A binder for this site on 3-hydroxylacyl-ACP dehydratase from Halodesulfovibrio faced a mixed chemical problem. Oily side chains from the target's helices and strands lay among charged residues and exposed backbone, and covering such a surface means taking water away from polar and nonpolar groups alike. All structures and binding effects described here were predicted by computer, and none was measured in a laboratory.

The target sequence was: MKEQASLYVPHQGAMLLVDTIVAHHDESGTVETTFTPDSMFADADGIIQPLVFVELLAQGFAALNGYTNVIQGAEEQKGFLVGVKDIRFYDTHPVTVGMKLTAKLKVDVRFDDFAMVHGSLSHGVTLLMDGTLKLYIPDSM

The starting design, an 87-residue minibinder, was: DELVREAIEVLRNPNATVEDYLDMGDKIIKRMRRSGESDPRYLNLQLLLLVLIAKKMGHGMFASPSPNVDPDDFDEEILEEAIREIQ

Predicted complex (target, then binder):
């Protein structure tokens, strides 16, 4: 599948970090993105500053959750990243503009308005970072 | 910890730019790579840096310092409370 992620998240412009939903399942999915040379998150050498990978994973889930709501005829939900757990950045290679990145998201557990979502970011078979996001997704925003 | 103090100085600097926040994030991540562990202080500092980036850019970032804080309501008092919890 190839769904434009921007249709399912409120982010626009420079802060939109996800391009395409490429897989969607009940409690998991996959998004892809490629940073362009004009990205504000790229340094002078075209290297992507790693702090944004946490936000990329959060936006990946937001897109997948938004897609779920659309296909189920449910109302839009706002979600917030309110915590991170067990984040690990692997010392593999720099991420540069032009690299196609794959983010895989899986809900580990839901409780009340919270979800613990495991995310991983890869370039091809190379794992760049992973961890768990704590998301707050209230029913009425 | 000198890195934590440096990060807090960046968080408290009203003139800090998005680039300053991204650079501070890079230093924290380099420390995390060397240690091989997810120190809760470093994780919380990363979240605060992301919140401040969103605030500087003037639009909704998918980040908040706590479930009780709408990102649009984030202010200096909430920031200082979050910093005290790290210290």
């Amino acid at each position: 599948m190839k769904e434009q992620a921007s249709l399912y998240v409120p982010h626009q412009g420079a802060m939109l970090l996800v391009d395409t939903i490429v897989a969607h399942h009940d409690e998991s999915g996959t998004v892809e993105t490629t940073f362009t040379p004009d990205s504000m998150f790229a340094d002078a050498d075209g290297i992507i500053q790693p702090l944004v990978f946490v936000e990329l994973l959060a936006q990946g889930f937001a897109a997948l959750n938004g897609y779920t709501n659309v296909i189920q005829g449910a109302e839009e939900q706002k979600g917030f990243l309110v915590g991170v757990k067990d984040i690990r950045f692997y010392d593999t290679h720099p991420v540069t503009v032009g690299m196609k990145l794959t983010a895989k998201l899986k809900v580990d557990v839901r409780f009340d308005d919270f979800a613990m979502v495991h995310g991983s970011l890869s370039h091809g078979v190379t794992l760049l970072m992973d961890g768990t996001l704590k998301l707050y997704i209230p029913d009425s925003m | 910890d000198e890195l934590v103090r440096e990060a807090i100085e960046v968080l408290r600097n009203p003139n800090a730019t998005v680039e300053d926040y991204l650079d501070m994030g890079d230093k924290i991540i380099k420390r995390m790579r060397r240690s091989g562990e997810s120190d809760p202080r470093y994780l919380n500092l990363q979240l605060l840096l992301l919140v401040l980036i969103a605030k500087k850019m003037g639009h909704g970032m998918f980040a908040s310092p706590s479930p009780n804080v709408d990102p649009d309501d984030f202010d200096e008092e909430i920031l200082e409370e979050a910093i005290r919890e790290i210290q």

The first step changed leucine 47 to isoleucine in the binder's third helix, and predicted binding was about the same. Leucine had rested against the target's Leu81 and Val82, whereas its isomer, which branches closer to the backbone, kept only Leu81. Hydrogen bonds to the target's Gln49 and Glu55 disappeared elsewhere, perhaps offset by new packing. The starting design was retained.

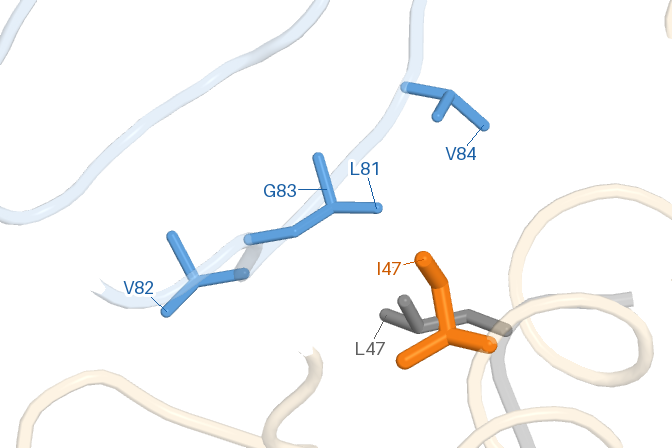
Leucine 47 to isoleucine, with the old side chain in gray, the new one in orange, and the target's Leu81, Val82, Gly83 and Val84 in blue. The close-ups each come from a single predicted structure, whose polar contacts are dashed; a bond that most other predictions lack is treated as absent in the text.

Changing leucine 47 to alanine was predicted to destabilize the complex greatly. The binder could no longer be placed reliably, so there were no new contacts to read. A methyl group was probably too small to cover the target strand at Leu81 and Val82, and the replacement was dropped.

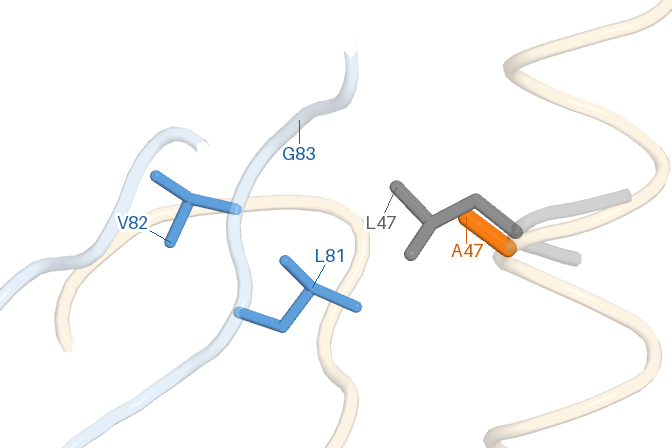
Leucine 47 to alanine, beside the target's Leu81, Val82 and Gly83.

The next step combined leucine 43 to glutamate, phenylalanine 62 to leucine and serine 64 to methionine. Predicted binding was much stronger, and this became the best design so far. In the third helix, the binder's Glu43 still lay against the target's Val84 and Ile87, but also reached Lys85 and hydrogen-bonded to the backbone of Asp86 and Ile87. Glutamate can serve both purposes because its methylene groups pack while its carboxylate accepts bonds from backbone amides.

In the binder's following loop, Leu62 kept the target's His11 and Ala58, gave up Ala62, Gly79 and Phe80, and gained Gln59. The binder's Met64 now covered the target's Phe80, and both loop positions kept their backbone bonds to its Leu81. The three replacements arrived together, so none could take sole credit.

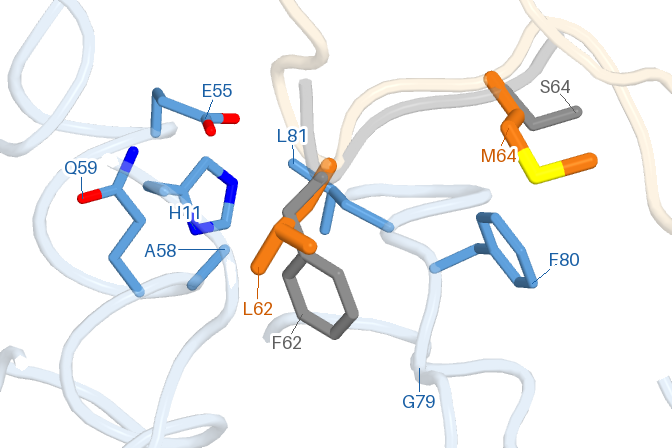
Phenylalanine 62 to leucine and serine 64 to methionine, with the target's His11, Ala58, Gln59, Phe80 and Leu81.

On that new background, valine 18 to glutamate, methionine 57 to leucine and serine 66 to glutamate were predicted to diminish binding sharply. The valine and serine had only grazed the target, and neither glutamate found a lasting partner. Binder position 57 moved from the target's Met15 and Met40 to Phe41 and Leu51 as the whole binder shifted. Its Glu43 lost part of its hold, and its Glu37 came near the target's similarly charged Asp86. This rearrangement plausibly explained the loss, and the set was discarded.

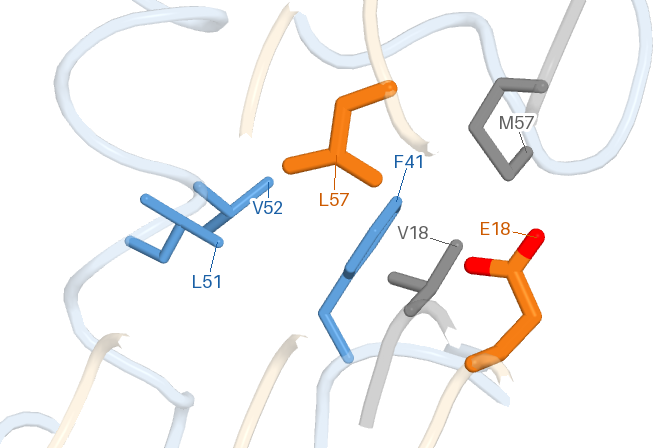
Methionine 57 to leucine and valine 18 to glutamate, with the old binder overlaid on the new pose near the target's Phe41, Leu51 and Val52.

With methionine 61 to threonine alone, the design was less likely to bind, by the model. This loop methionine had touched the target's Met15, Phe41 and Glu55, while threonine offered just a hydrogen bond to Glu55. Here the polar bond apparently did not repay the lost nonpolar contact, so methionine stayed.

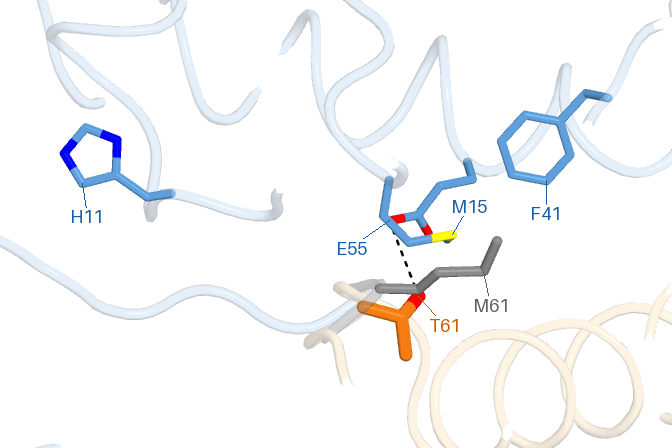
Methionine 61 to threonine, among the target's His11, Met15, Phe41 and Glu55.

Histidine 59 to arginine, leucine 62 to isoleucine and proline 67 to lysine together weakened predicted binding and were set aside. In the binder's loop, arginine kept the contact with the target's Met15, and isoleucine added packing against Phe80 and Leu81 but lost a backbone bond to Glu55. Lysine retained the target's Phe114 and Tyr136 but not Val82. Losing proline's rigid ring may also have loosened the loop.

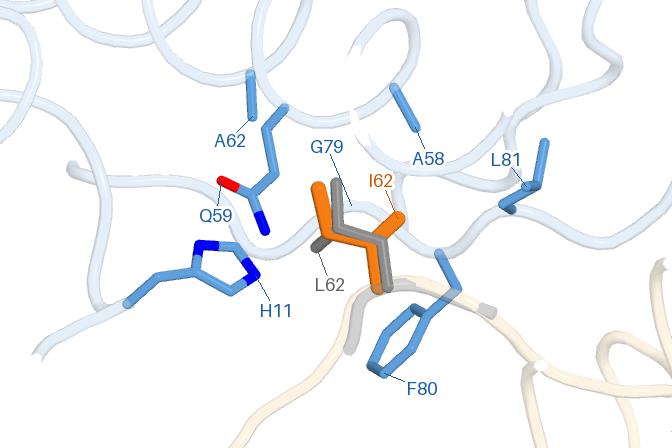
Leucine 62 to isoleucine, near the target's His11, Ala58, Gln59, Phe80 and Leu81.

Changing glutamine 46 to leucine, in the third helix, was predicted to stabilize the complex. Glutamine had touched the target's Leu51, and leucine spanned both Leu51 and Phe89. A hydrocarbon side chain probably suited this oily patch better than an amide, which is costly to bury without a hydrogen-bond partner. The replacement was carried forward into the best design so far.

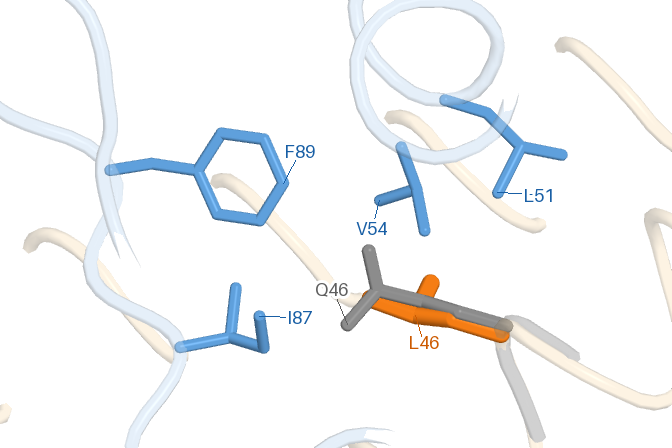
Glutamine 46 to leucine, facing the target's Leu51, Val54, Ile87 and Phe89.

Alanine 54 to glycine, histidine 59 to glutamate and methionine 61 to threonine left predicted binding essentially unchanged and were not adopted. Binder position 54 made no lasting contact, and position 59 only brushed the target. Threonine lay against the target's Met15 and Glu55, while the binder's Gly60 gained a backbone bond to the target's His11. The binder's Met61 had no steady contact to lose in this background, which may explain why threonine was tolerated here.

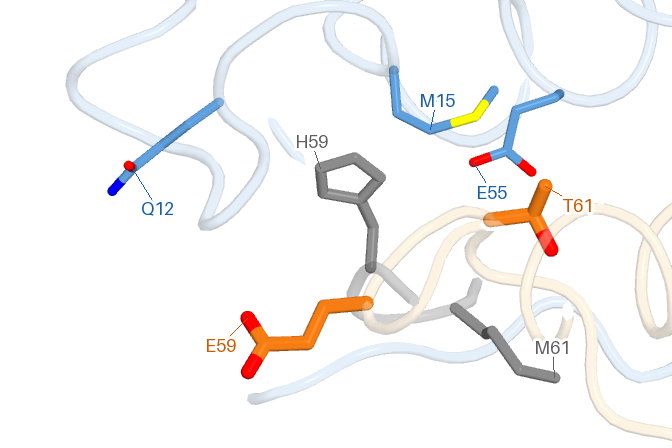
Methionine 61 to threonine and histidine 59 to glutamate, with the target's Gln12, Met15 and Glu55.

Taken alone, histidine 59 to glutamate made the design about as likely to bind, by the model. Histidine had skimmed the target's Gln12 and Met15, and glutamate settled against Met15 without forming a salt bridge. The new charge seemed to have little to act on, and histidine was kept.

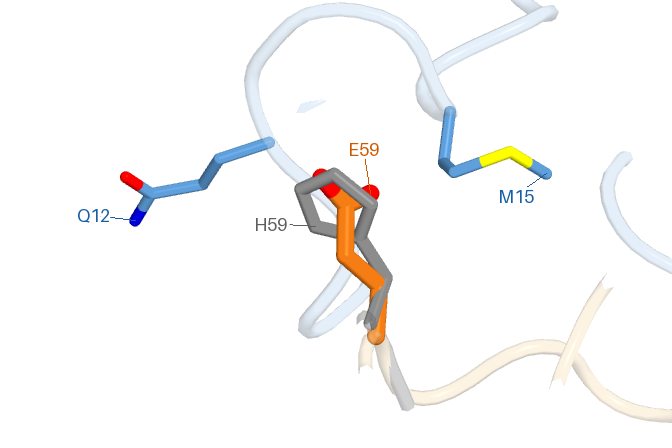
Histidine 59 to glutamate, beside the target's Gln12 and Met15.

Alanine 54 to glycine by itself was predicted neither to boost nor to diminish binding. Neither residue held a steady contact from this spot in the third helix, although the binder's Met61 regained the target's Phe41. The methyl group appeared to matter little, and the best design so far stood.

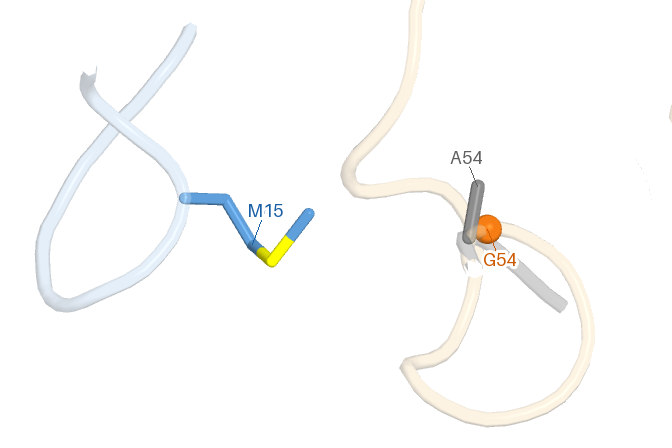
Alanine 54 to glycine, near the target's Met15.

Another step joined glutamate 43 to leucine, leucine 50 to valine and leucine 62 to phenylalanine, and was predicted to destabilize the complex. Leucine at binder position 43 could not hydrogen-bond to the backbone of the target's Asp86 and Ile87, and it also lost Val84. Valine preserved the contacts with the target's Leu51 and Val54, while phenylalanine kept only the backbone pairing with Leu81. The two returns to starting residues may have caused the decline, but the smaller valine could not be ruled out. None was kept.

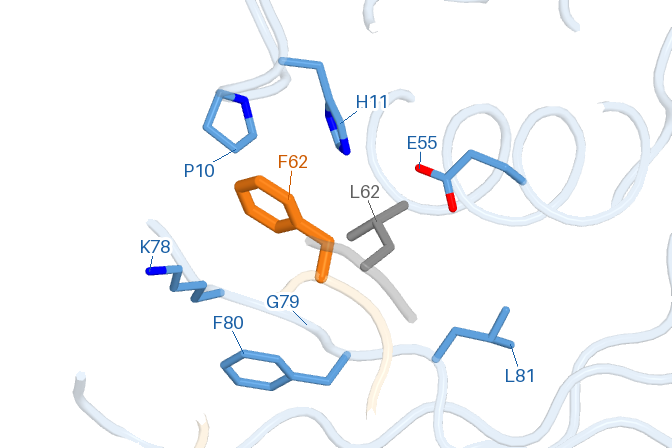
Leucine 62 to phenylalanine, with the target's His11, Glu55, Gly79, Phe80 and Leu81.

When leucine 62 to isoleucine was tried on its own, predicted binding held level, and leucine remained. Isoleucine lost touch with the target's Glu55 but kept His11, Ala58, Gln59 and the backbone bond to Leu81. This suggested that the earlier loss involving isoleucine owed more to the binder's Arg59 or Lys67, though the background had since changed.

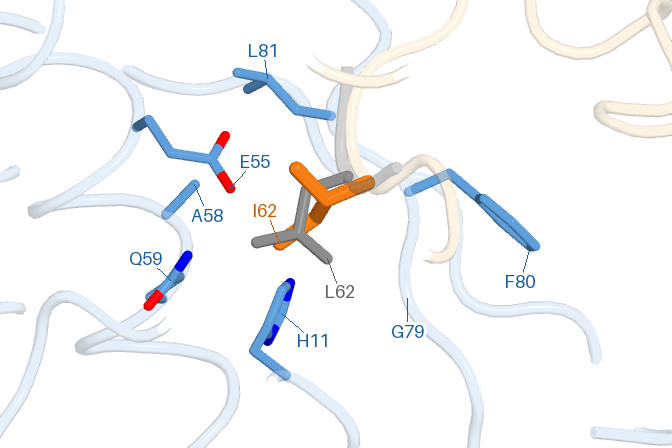
Leucine 62 to isoleucine, among the target's His11, Glu55, Ala58, Gln59 and Leu81.

Aspartate 23 to glutamate, alanine 54 to glycine and leucine 62 to serine had no clear effect on the predicted stability of the complex. In the second helix, glutamate lost aspartate's hydrogen bond to the target's Gln49, and the glycine again made no lasting contact. Serine exchanged leucine's packing for hydrogen bonds to the target's His11 and Glu55, with the backbone still paired to Leu81. Polar bonds could apparently stand in for packing here, but the set was not taken up.

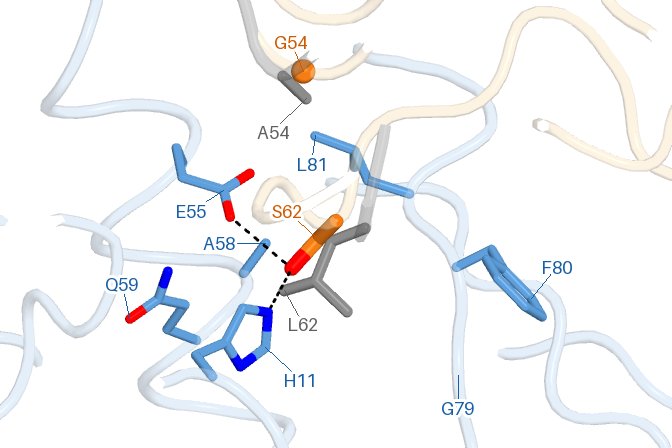
Leucine 62 to serine and alanine 54 to glycine, near the target's His11, Glu55, Ala58 and Leu81.

After leucine 22 to serine, arginine 33 to tryptophan and glutamate 43 to aspartate, the design was far less likely to bind, by the model. Leu22, in the binder's second helix, had covered the target's Phe41, Gln49 and Leu51, but serine reached only Gln49. Tryptophan stayed against the target's Phe89 and Tyr90, added Asp91, and bonded to the backbone of Phe89 instead of Tyr90. Aspartate preserved glutamate's contacts, while the binder's Leu46 lost the target's Phe89. Uncovering hydrophobic surface was a likely cause, although no replacement was isolated. All three were dropped.

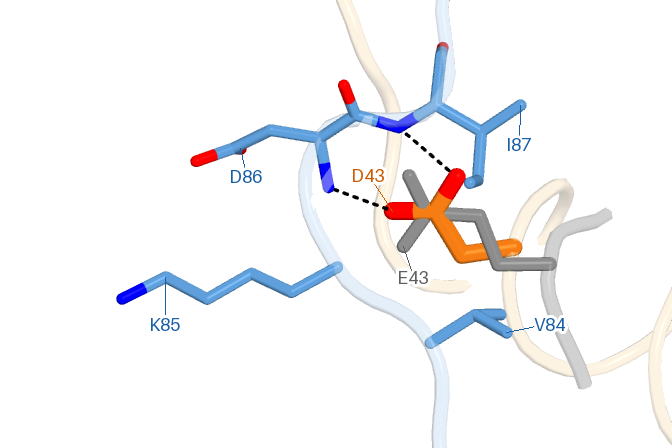
Glutamate 43 to aspartate, along the target's Val84, Lys85, Asp86 and Ile87.

Glutamate 43 to aspartate, leucine 47 to methionine and leucine 62 to valine gave much the same predicted binding. Aspartate kept the backbone bonds but sat near the negative charge of the target's Asp86. Methionine extended along the target strand from Leu81 and Val82 to Gly83 and Val84, whereas valine lost leucine's packing and bonded only through its backbone. Gains and losses may have cancelled, and the best design so far was unchanged.

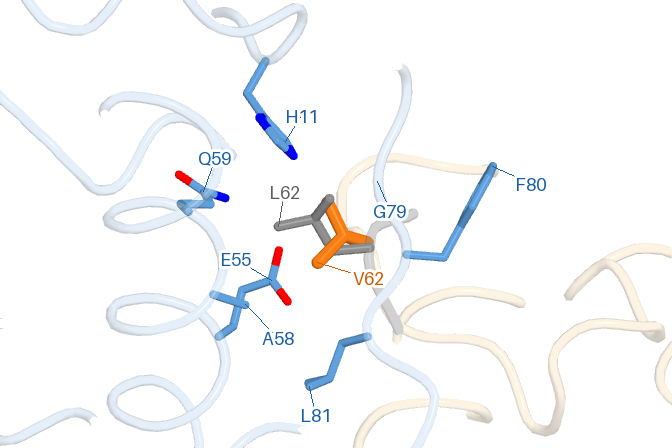
Leucine 62 to valine, with the target's His11, Glu55, Ala58, Gln59 and Leu81.

Serine 38 to proline, in the loop between the second and third helices, made little difference to predicted binding. Proline kept serine's contact with the target's Asp86 and added Arg88. Touching these charged residues probably buried little oily surface, and serine was retained.

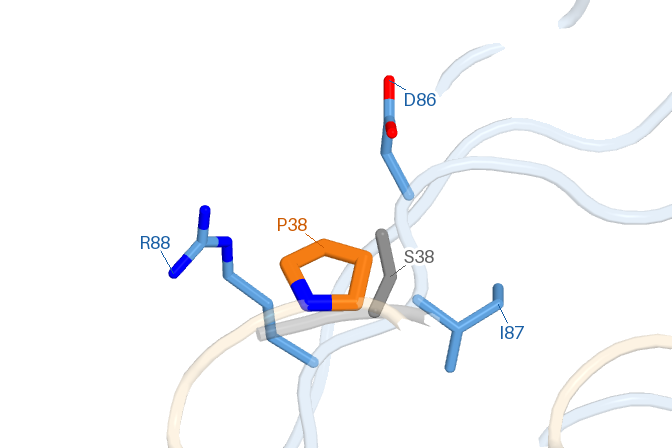
Serine 38 to proline, beside the target's Asp86, Ile87 and Arg88.

Valine 18 to aspartate, leucine 22 to phenylalanine and proline 67 to glycine were predicted to diminish binding and were rejected. Aspartate lost valine's faint contact with the target's Met40, and phenylalanine kept Phe41 and Gln49 but missed Leu51. Glycine gave up proline's seat on the target's Val82, Phe114 and Tyr136, and the binder's Asp23 lost its hydrogen bond. Reduced nonpolar contact in several places could account for the result.

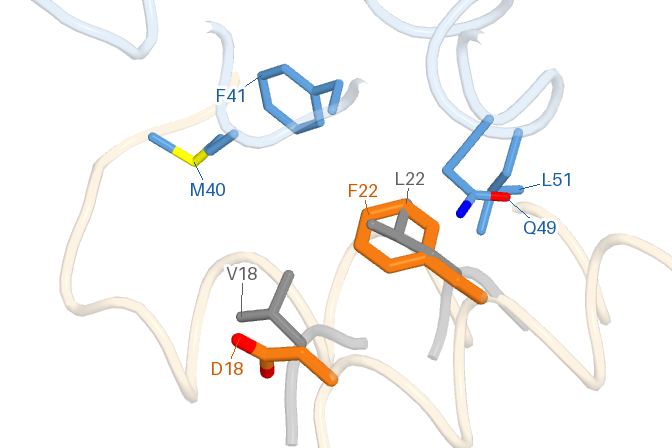
Leucine 22 to phenylalanine and valine 18 to aspartate, facing the target's Met40, Phe41, Gln49 and Leu51.

With aspartate 23 to leucine, arginine 33 to methionine and serine 38 to phenylalanine, predicted binding was neither stronger nor weaker. Hydrogen bonds to the target's Gln49 and Tyr90 were lost. In exchange, methionine lay against the target's Phe89 and Asp91, and phenylalanine spread over Asp86, Ile87 and Arg88. The added packing may have balanced the missing bonds, and the set was not carried forward.

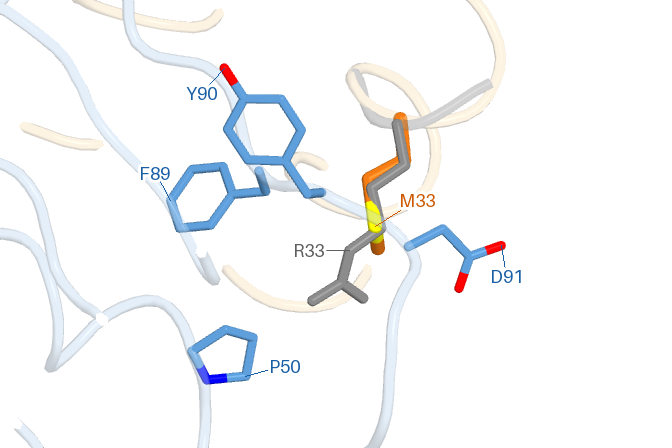
Arginine 33 to methionine, near the target's Pro50, Phe89, Tyr90 and Asp91.

The best design overall carried leucine 43 to glutamate, glutamine 46 to leucine, phenylalanine 62 to leucine and serine 64 to methionine. Its predicted binding was much stronger than that of the starting design, and its interface was modelled with confidence.

Its sequence was: DELVREAIEVLRNPNATVEDYLDMGDKIIKRMRRSGESDPRYENLLLLLLVLIAKKMGHGMLAMPSPNVDPDDFDEEILEEAIREIQ

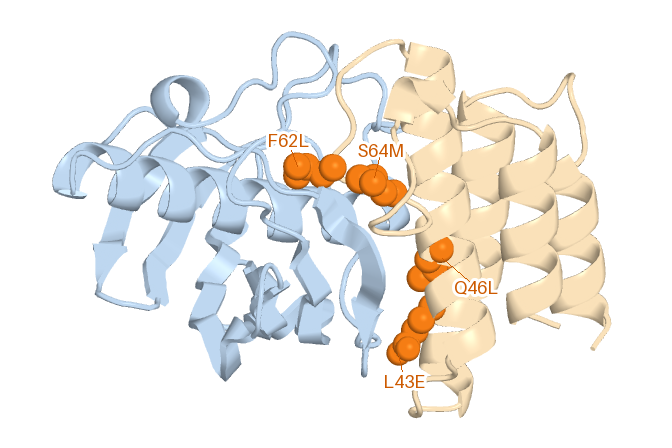
The whole final complex, with the target in pale blue, the binder in pale orange, and side chains that differ from the start as orange spheres.

The predictions favored a hydrophobic helical face, with the binder's Leu22, Ile29, Met32, Leu46 and Leu50 covering the target's Phe41, Pro50, Leu51, Val54, Ile87 and Phe89. Binder position 47 needed a sizeable nonpolar side chain against the target's Leu81, and position 43 appeared to suit a carboxylate that could bond to the target backbone at Asp86 and Ile87. The binder's loop paired with the target's Leu81 through its backbone at positions 62 and 64, and position 62 accepted varied side chains. Nearby, the favored design placed its Met57 on the target's Met15 and Met40, its Met64 on the target's Phe80, and its Pro67 on the target's Val82, Phe114 and Tyr136.

Binder positions 23, 38, 54 and 59 offered little predicted gain. The predictions argued most directly against alanine at position 47, and against threonine at 61 when methionine there was engaged. Less certainly, because the replacements came in groups, they disfavored serine or phenylalanine at 22, acidic residues at 18 or 66, leucine at 57 and the loss of proline at 67.